Editing an antibody Fv against a DUF493 protein

The surface this antibody covers is mostly helical, a mix of charged and aromatic side chains bordered by strands and loops. It belongs to a DUF493 domain-containing protein from Deferribacterales. Nothing here is measured: structures and outcomes alike are computed predictions.

Target: MEYPARFTYKMMGDDTESFRDSVNAVFVMKEVLETQERKSSSGKYVSISVTVDVEDYRELRSIYEMISQIEGLKYHL

Starting Fv: VH: EVKLEESGGGLVQPGGSMKLSCAASGFTVGNSFMDWVRQSPEKGLEWVAEIEPKSFGSAIHYAESVKGRFTVSRDDSKSSVYLQMNSLRAEDTGIYYCSGGSYSYWGQGTLVTVSA VL: QVVLTQSPGIMSASPGEKVTITCSASSSVDLLYWFQQKPGTSPKLWIYSASNLASGVPARFRGSGSGTSYSLTISRMEAEDAATYYCQQILTPPFTFGGGTKLEIK

A model of the two together, with the target as the first chain:
């Protein structure tokens, strides 16, 4: 992958404010270029997509790890 | 809840082959960094291989000591990652762990013994 | 490849004592992880990216360092902290581990 790169992180978790707050905290130091939400058909889960510019491999992987530590995360992309 | 379970270990003679499996639940393996890490009393923890998420291009990296002998593969439909081990040597003996989510999740390990 | 040297190899600490474990790299690394492992169990991610505590890790743990010098500190040792701790770099393949530090409770 060539850097800087525009990357979209997709996270699925419980449809709660706590989950949304956790997702926002991951990106608090980044300029967020785009955010999209999509609720599951059951209404139980939400998928949140966040697009940012990633400067290098270290940043790309650090953000991935922060997402992996979110309480309530069901699945990430 | 995320779970990883390794299987396929056992006793094998030098020069032999063995295929390890890692069954995952609670996440999609193709969206995750997936790693094989082994452990022995002599060398402690030793990284073996990593396959990147599909969104990162699914690149695969190997430790120099296993390159050309070991192959990682991934099958999303079975929620599994595999380690094909060929031309096994005594120094490949150890507990083999599957790890996911950039080391956030670990299985319990499967023992591989390479002995004449 | 990057060589990680942990120090000490083995140490003991009394309850309440401050503990410092070090990890020294043969060249600069920026992406350093720490793992805790107890006998008969798998390693657990403990600290990622040098200073961030993994989910569920007690606040008495701290990671610090940059470049070639990193440390894991326990502000007040507890019996449950007795374990082997490993550092790992994941910036440049091969993603090498340190040799481990066995921490025992007195």

H: and L: mark the binder's heavy and light chains, each numbered sequentially, and residues without a prefix are the target's. Each trial edits the best design so far, called the reference, and is compared with it.

Trial 1. In the starting design, H:Ser32 grazes Tyr64, H:Glu50 forms a salt bridge with Arg61, and H:Phe56 rests against Phe7 and Leu60. Is the H:Ser32Thr + H:Glu50Asp + H:Phe56Glu variant a stronger or weaker binder? Result: Predicted to be far weaker, with no reliable placement on the target. A shorter acid may struggle to reach Arg61, and a charge is probably unwelcome on the hydrophobic patch, but neither edit is tested alone.

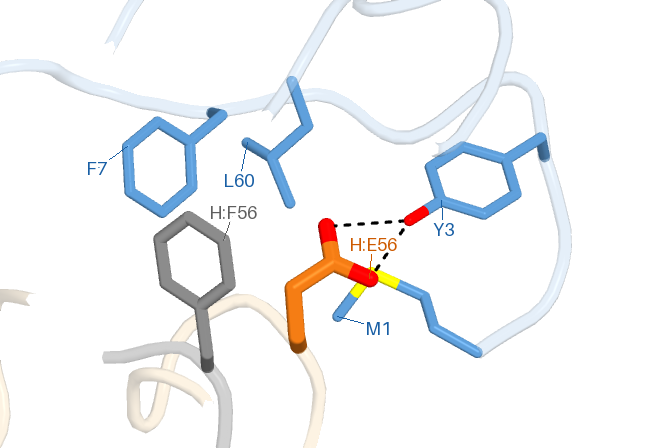
H:Phe56Glu near Met1, Tyr3, Phe7 and Leu60, with the old side chain gray, the new one orange and target residues blue. These views use one predicted model apiece and draw its polar contacts as dashes; only those that persist from model to model count as bonds in the text.

Trial 2. H:Ser102 in CDR-H3 hydrogen-bonds to Arg61 and Glu65 and lies against Tyr64, which H:Ser32 skims. L:Ser51 has no lasting contact. Could H:Ser32Tyr + H:Ser102Val + L:Ser51Thr give a tighter hold? Result: No, the predicted hold is much looser, and the starting design stays. The modelled complex is too uncertain to read, so the cause is unknown.

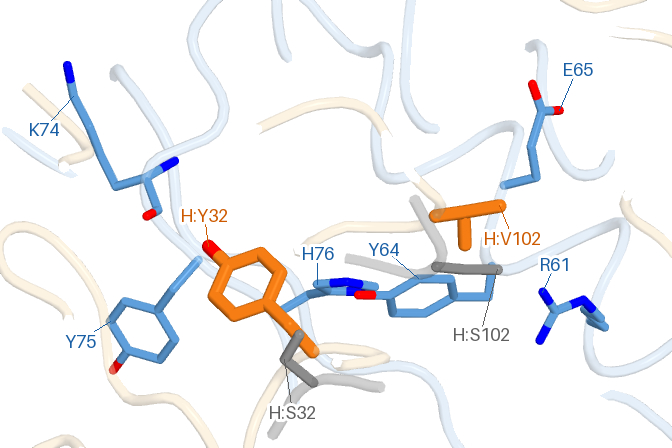
H:Ser102Val and H:Ser32Tyr with Arg61, Tyr64, Glu65 and His76.

Trial 3. H:Gly101, also in CDR-H3, only brushes Tyr64, Glu65 and Ser68. Does binding go down after H:Gly101Thr? Result: No, predicted binding goes up, and this becomes the reference. Threonine nestles against Tyr64. Its small branched side chain probably fills space that glycine leaves empty, and may also steady the loop.

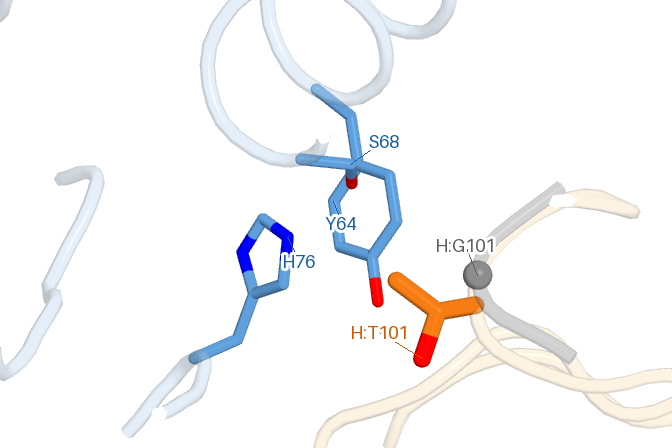
H:Gly101Thr beside Tyr64, Ser68 and His76.

Trial 4. L:Leu31 lies against Arg58 and Arg61, L:Ile90 against Arg61, and H:Ser32 just reaches Tyr64. What is the verdict on H:Ser32Tyr + L:Leu31His + L:Ile90Thr? Result: Unfavourable, with far weaker predicted binding. The tyrosine meets His76 and bonds to its backbone, but both new light-chain residues make only faint contact. L:Leu91 and L:Phe95 take up Arg61, while H:Asn31 and H:Thr101 let go of Tyr64 and H:Ser102 loses its Arg61 bond. This rearrangement may cost more than the tyrosine adds.

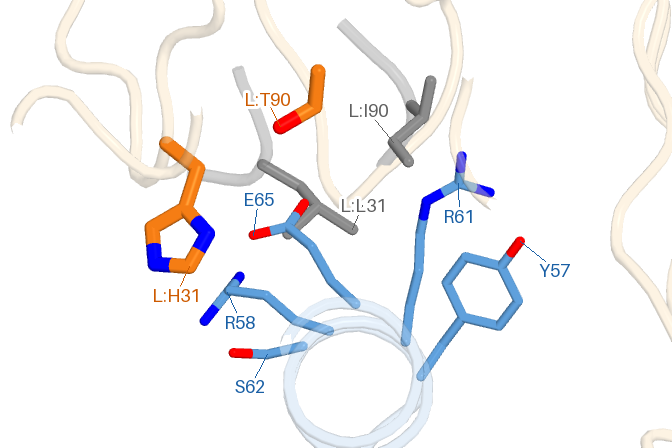
L:Leu31His and L:Ile90Thr with Arg58, Arg61, Ser62 and Glu65.

Trial 5. In CDR-H1, H:Gly26 and H:Phe27 lightly touch Tyr75, the glycine also Lys74. H:Phe33 presses on Arg61 and Tyr64, with a backbone bond to the latter. Is H:Gly26Asp + H:Phe27Leu + H:Phe33Leu stronger or weaker than the reference? Result: Far weaker in the prediction, which finds no dependable arrangement. Leucine may be a poor substitute for the broad ring of H:Phe33, though the other edits could equally distort the loop.

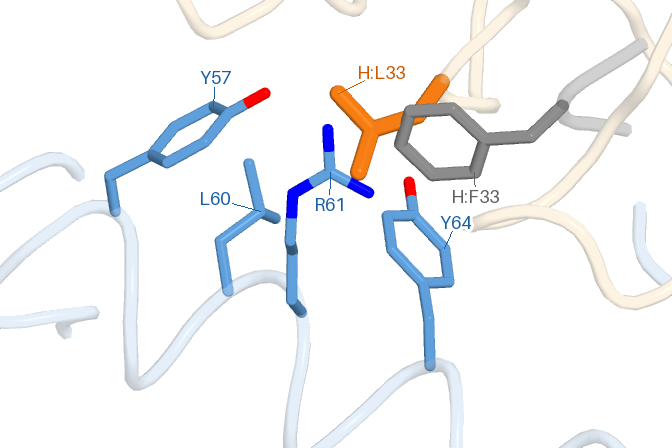
H:Phe33Leu among Tyr57, Leu60, Arg61 and Tyr64.

Trial 6. H:Ser102 bonds to Arg61 and Glu65 beside Tyr64. In CDR-L3, L:Ile90 leans on Arg61 and L:Phe95 grazes Tyr57. Could H:Ser102Val + L:Ile90Thr + L:Phe95Tyr tighten the hold? Result: Yes, a tighter hold is predicted, and all three edits carry forward. Valine fits against Tyr64 and Glu65, threonine only skims Glu65, and tyrosine hydrogen-bonds to Arg61. H:Glu52 gains a bond to Tyr57, and H:Phe56 reaches Arg61. The new hydroxyl may take over from the serine's, leaving valine to supply nonpolar contact, although the credit belongs to the set.

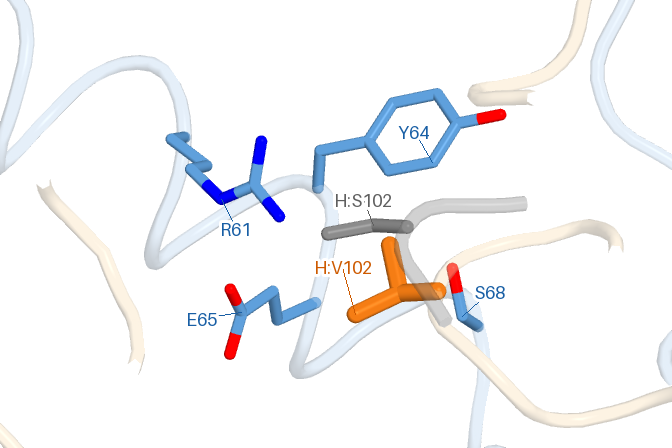
H:Ser102Val with Arg61, Tyr64, Glu65 and Ser68.

Trial 7. H:Glu50 pairs with Arg61 and L:Asp30 with Arg58, while H:Phe56 spreads over Phe7, Tyr57, Leu60, Arg61 and Tyr64. Does binding fall after H:Glu50Pro + H:Phe56Val + L:Asp30Thr? Result: Yes, predicted binding falls steeply, so the reference stands. Valine keeps Phe7 and Leu60, but proline and threonine hardly engage the target. Leaving the arginines without these acidic partners is a likely cause, and proline may also strain the backbone.

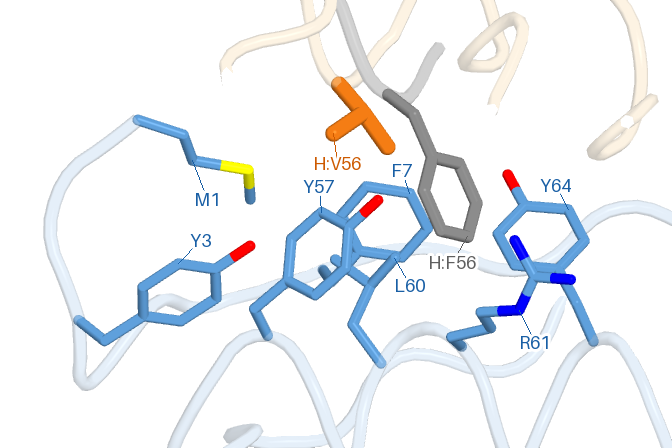
H:Phe56Val with Phe7, Tyr57, Leu60, Arg61 and Tyr64.

Trial 8. L:Leu91 rests against both Arg58 and Arg61. What is the verdict on L:Leu91Asp? Result: Unfavourable, as predicted binding weakens. Aspartate does form a salt bridge with Arg58, but it leaves Arg61. Elsewhere H:Ser55 loses Phe7 and H:Phe56 loses Arg61. With L:Asp30 already serving Arg58 in the reference, another acid probably adds less than leucine's nonpolar surface does.

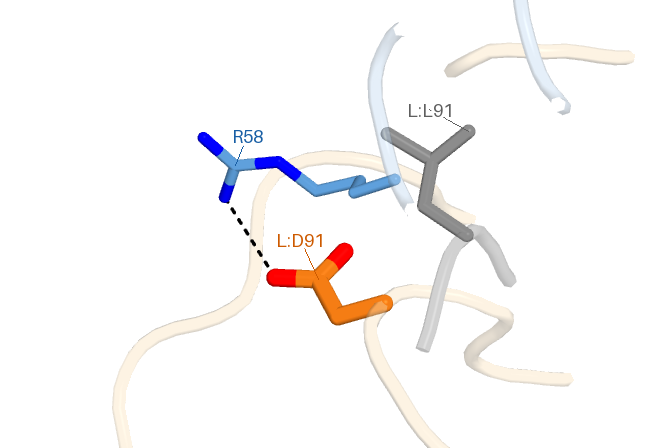
L:Leu91Asp beside Arg58, with the old binder superimposed on the new pose.

Trial 9. H:Ser55 in CDR-H2 sits against Phe7. Does H:Ser55Ala, which removes only a hydroxyl, make a stronger or weaker binder? Result: A far weaker one is predicted. Alanine still touches Phe7, and the visible loss lies elsewhere, between H:Asn31 and His76. The contacts do not explain so large a drop.

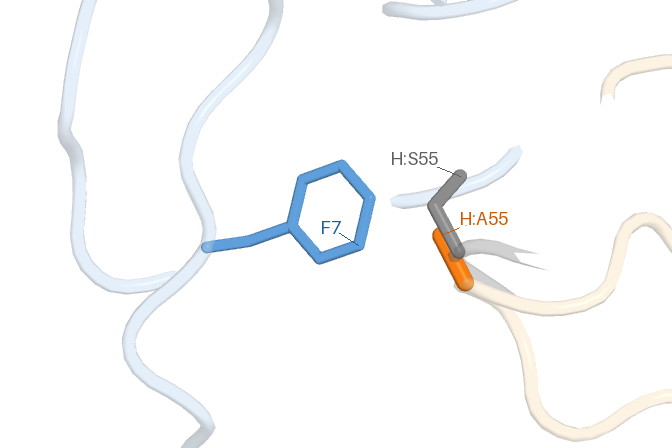
H:Ser55Ala next to Phe7.

Trial 10. In the current reference, H:Thr101 lies against Ser68. Could the reversal H:Thr101Gly give a tighter hold? Result: No, a much looser hold is predicted, and threonine stays. Glycine makes a backbone hydrogen bond to Ser68 but has no side chain to set against the helix. As in trial 3, threonine's bulk or stiffness seems to matter.

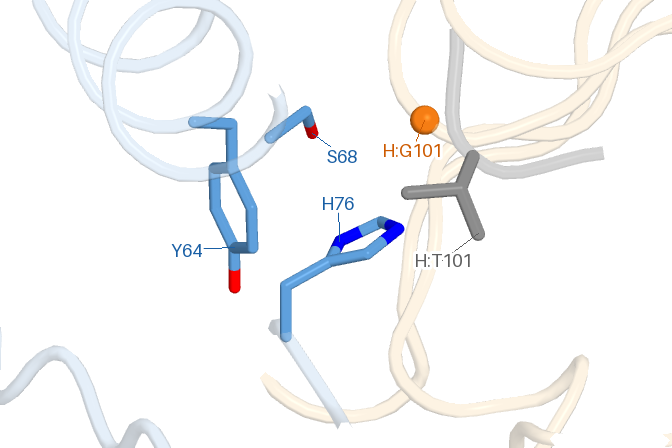
H:Thr101Gly beside Tyr64, Ser68 and His76.

Trial 11. H:Asn31 bonds to Tyr64 and the His76 backbone and lies along His76 and Leu77. H:Ser104 bonds to Gln69, and L:Asp30 pairs with Arg58. Does binding go down after H:Asn31Arg + H:Ser104Arg + L:Asp30Arg? Result: Yes, it is predicted to go down. H:Arg104 finds backbone partners at Ser68, Ile70, Glu71 and Leu73, but H:Arg31 gives up His76, and L:Arg30 puts a positive charge beside Arg58. Repulsion and lost contact plausibly outweigh the new bonds.

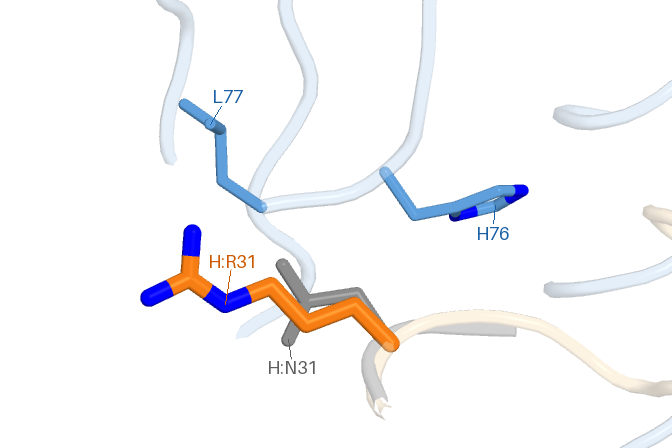
H:Asn31Arg with His76 and Leu77.

Trial 12. H:Pro53 touches Tyr64, H:Ser55 touches Phe7, and L:Tyr33 both lies against Glu65 and bonds to it. What is the verdict on H:Pro53Thr + H:Ser55Phe + L:Tyr33Asn? Result: Very unfavourable for predicted binding, and no trustworthy complex emerges. Losing proline may loosen CDR-H2, phenylalanine may crowd Phe7, or asparagine may fall short of Glu65. The trial cannot separate these possibilities.

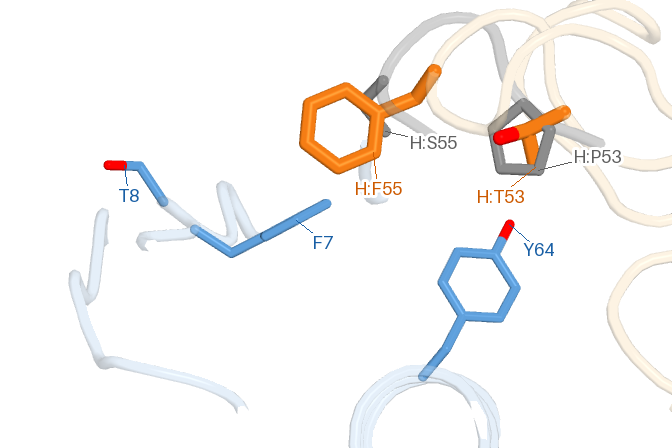
H:Ser55Phe and H:Pro53Thr near Phe7, Thr8 and Tyr64.

Trial 13. L:Tyr33 bonds to Glu65, L:Leu91 lies on Arg58 and Arg61, and L:Tyr95 bonds to Arg61. Is L:Tyr33Arg + L:Leu91Trp + L:Tyr95Arg a stronger or weaker binder? Result: Weaker, by prediction. L:Arg33 gains a salt bridge with Glu65 and tryptophan engages Arg58, but both new arginines sit close to Arg61. The salt bridge from L:Asp30 also disappears. Glu65 is probably too near Arg61 to be approached cheaply with a positive charge.

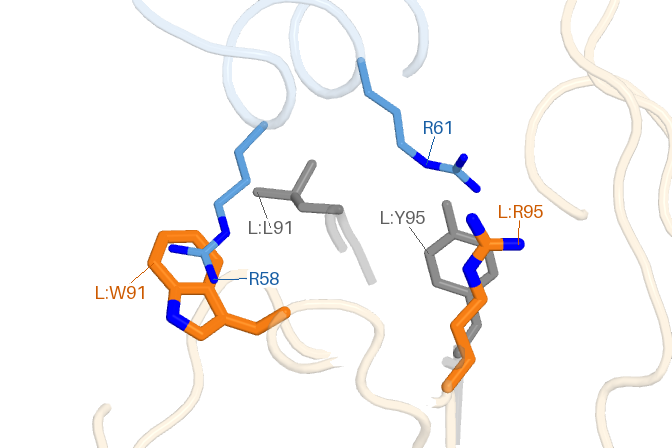
L:Leu91Trp and L:Tyr95Arg with Arg58 and Arg61, the old binder overlaid on the new pose.

Trial 14. H:Thr101 still rests against Ser68. Could H:Thr101Leu, a larger and more hydrophobic choice, tighten the hold? Result: No, the modelled hold is far looser. Leucine makes only glancing contact with Tyr64, Ser68 and His76. Since glycine also fares poorly, the site seems to suit threonine's compact shape, and perhaps its hydroxyl.

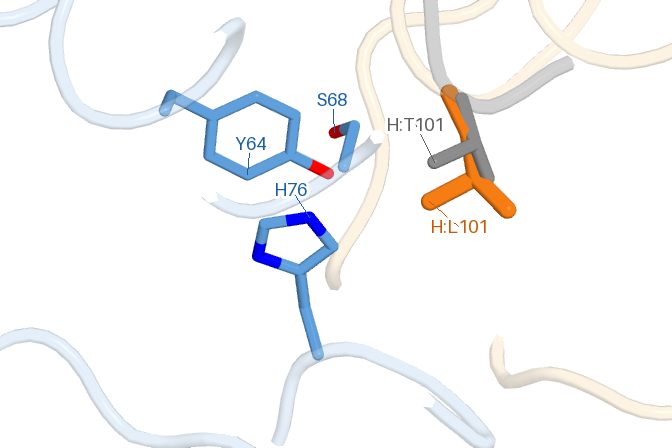
H:Thr101Leu among Tyr64, Ser68 and His76.

Trial 15. H:Ser32 skims Tyr64, H:Ser55 touches Phe7, and H:Phe56 covers Phe7, Tyr57, Leu60, Arg61 and Tyr64. Does binding drop after H:Ser32Tyr + H:Ser55Ala + H:Phe56Val? Result: No, predicted binding rises, and this is the new reference. Tyrosine lies against His76 and bonds to its backbone, alanine keeps Phe7, and valine keeps Phe7, Leu60 and Tyr64. H:Phe33 extends to Tyr57 and Leu60 and H:Gly26 bonds to Tyr75, although H:Asn31 and H:Val102 lose Tyr64 contacts. The smaller valine may let the heavy chain settle differently. Each edit has appeared in a losing variant, alanine on its own, so the benefit seems to depend on context.

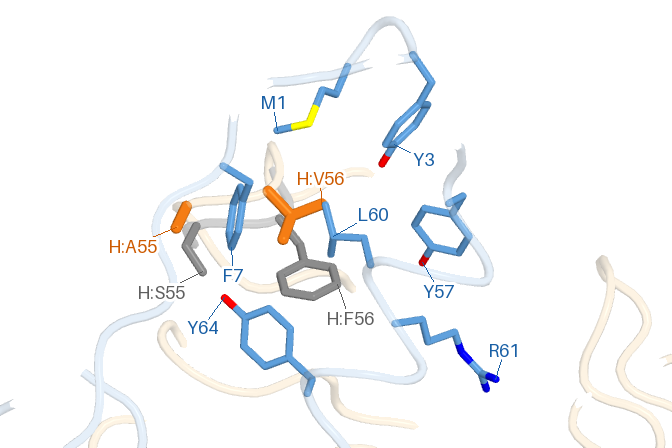
H:Phe56Val and H:Ser55Ala with Phe7, Tyr57, Leu60 and Tyr64.

Trial 16. H:Val56 touches Phe7, Leu60 and Tyr64. H:Thr101 now fits against Tyr64 and His76, with a backbone bond to Ser68, and L:Asp30 pairs with Arg58. What is the verdict on H:Val56Phe + H:Thr101Gly + L:Asp30Ser? Result: Unfavourable, with far weaker predicted binding and no credible docking. The glycine is a natural suspect after trial 10, but the lost acid and restored ring may contribute.

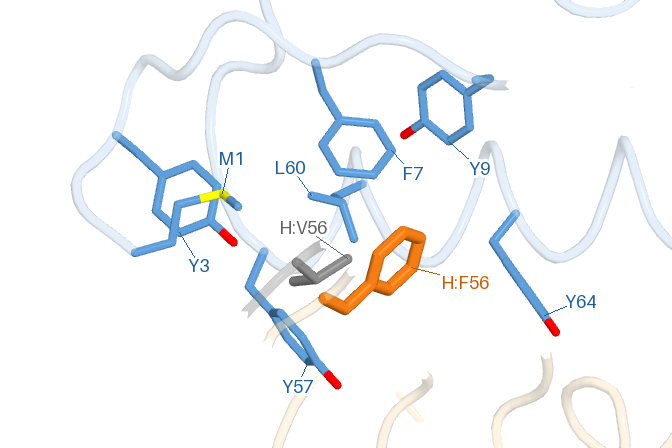
H:Val56Phe near Phe7, Tyr57, Leu60 and Tyr64.

Trial 17. H:Asn31 bonds to the His76 backbone and touches Leu77, H:Tyr103 bonds to Arg61 and Glu65, and L:Asp30 pairs with Arg58. Is H:Asn31Gly + H:Tyr103Phe + L:Asp30Ser stronger or weaker? Result: Predicted to be much weaker. Glycine merely brushes Tyr64, phenylalanine brushes Arg61, and serine has no stable contact. H:Asp35 also loses its salt bridge with Arg61, and H:Gly26 and H:Tyr32 their bonds to the strand. Removing polar groups across the interface probably unseats the binder.

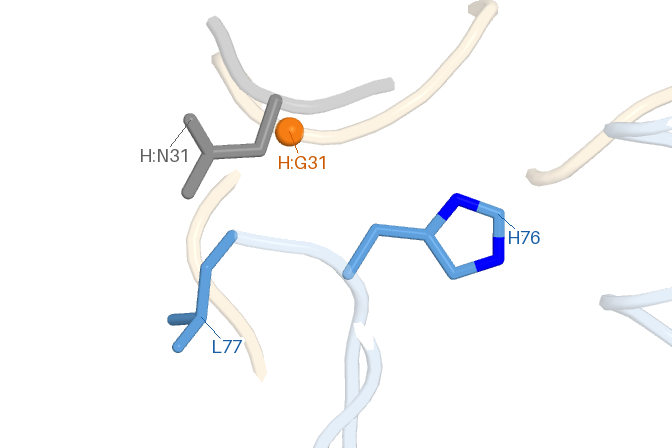
H:Asn31Gly beside His76 and Leu77.

Trial 18. L:Asp30 lies against Arg58 and forms a salt bridge with it. Could L:Asp30Glu give a tighter hold? Result: No, the predicted hold stays similar, and the reference is kept. Glutamate preserves the salt bridge, while H:His61 loses a bond to Tyr57. Charge appears to matter more here than exact length.

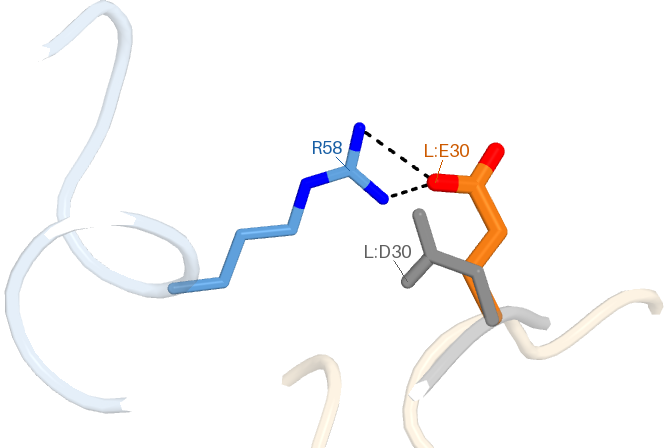
L:Asp30Glu next to Arg58.

The best design is that of trial 15, predicted to bind far better than the start and with a confidently modelled interface. It carries H:Ser32Tyr + H:Ser55Ala + H:Phe56Val + H:Gly101Thr + H:Ser102Val + L:Ile90Thr + L:Phe95Tyr.

Final Fv: VH: EVKLEESGGGLVQPGGSMKLSCAASGFTVGNYFMDWVRQSPEKGLEWVAEIEPKAVGSAIHYAESVKGRFTVSRDDSKSSVYLQMNSLRAEDTGIYYCSGTVYSYWGQGTLVTVSA VL: QVVLTQSPGIMSASPGEKVTITCSASSSVDLLYWFQQKPGTSPKLWIYSASNLASGVPARFRGSGSGTSYSLTISRMEAEDAATYYCQQTLTPPYTFGGGTKLEIK

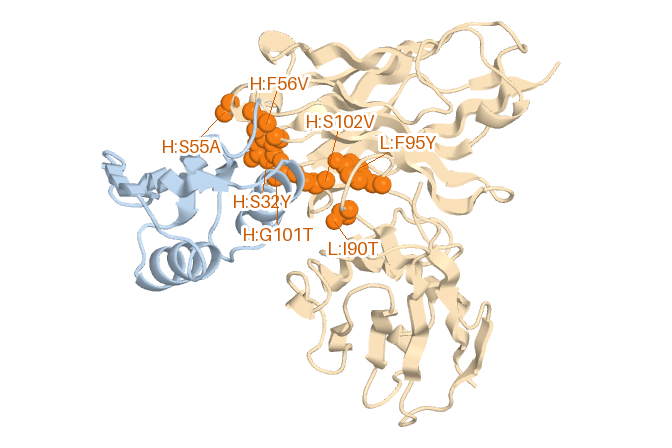
The final complex, target pale blue and binder pale orange, with side chains that differ from the start as orange spheres.

What does this target want from a binder? The predictions favour acids and hydroxyls facing its arginines: H:Asp35, H:Glu50 and H:Tyr103 at Arg61, and either aspartate or glutamate at L:30 for Arg58. Nonpolar surfaces from H:Phe33, L:Leu31, L:Leu91 and L:Tyr95 lie alongside these arginines.

Along the helix, the clearest predicted preference is threonine at H:101, by Tyr64 and Ser68. H:Val102, H:Ser104 and L:Tyr33 attend to Glu65. The favoured design also sets the small hydrophobic H:Ala55 and H:Val56 against the Phe7 patch, while H:Asn31 and H:Tyr32 bond to the His76 backbone. These choices come in combinations and may not transfer singly.

The predictions argue against glycine or leucine at H:101 and against trading L:Leu91 for aspartate. Less directly, from combined edits, they discourage positive charges near Arg58 or Arg61, stripping those residues of their partners, and placing an acid on the Phe7 patch.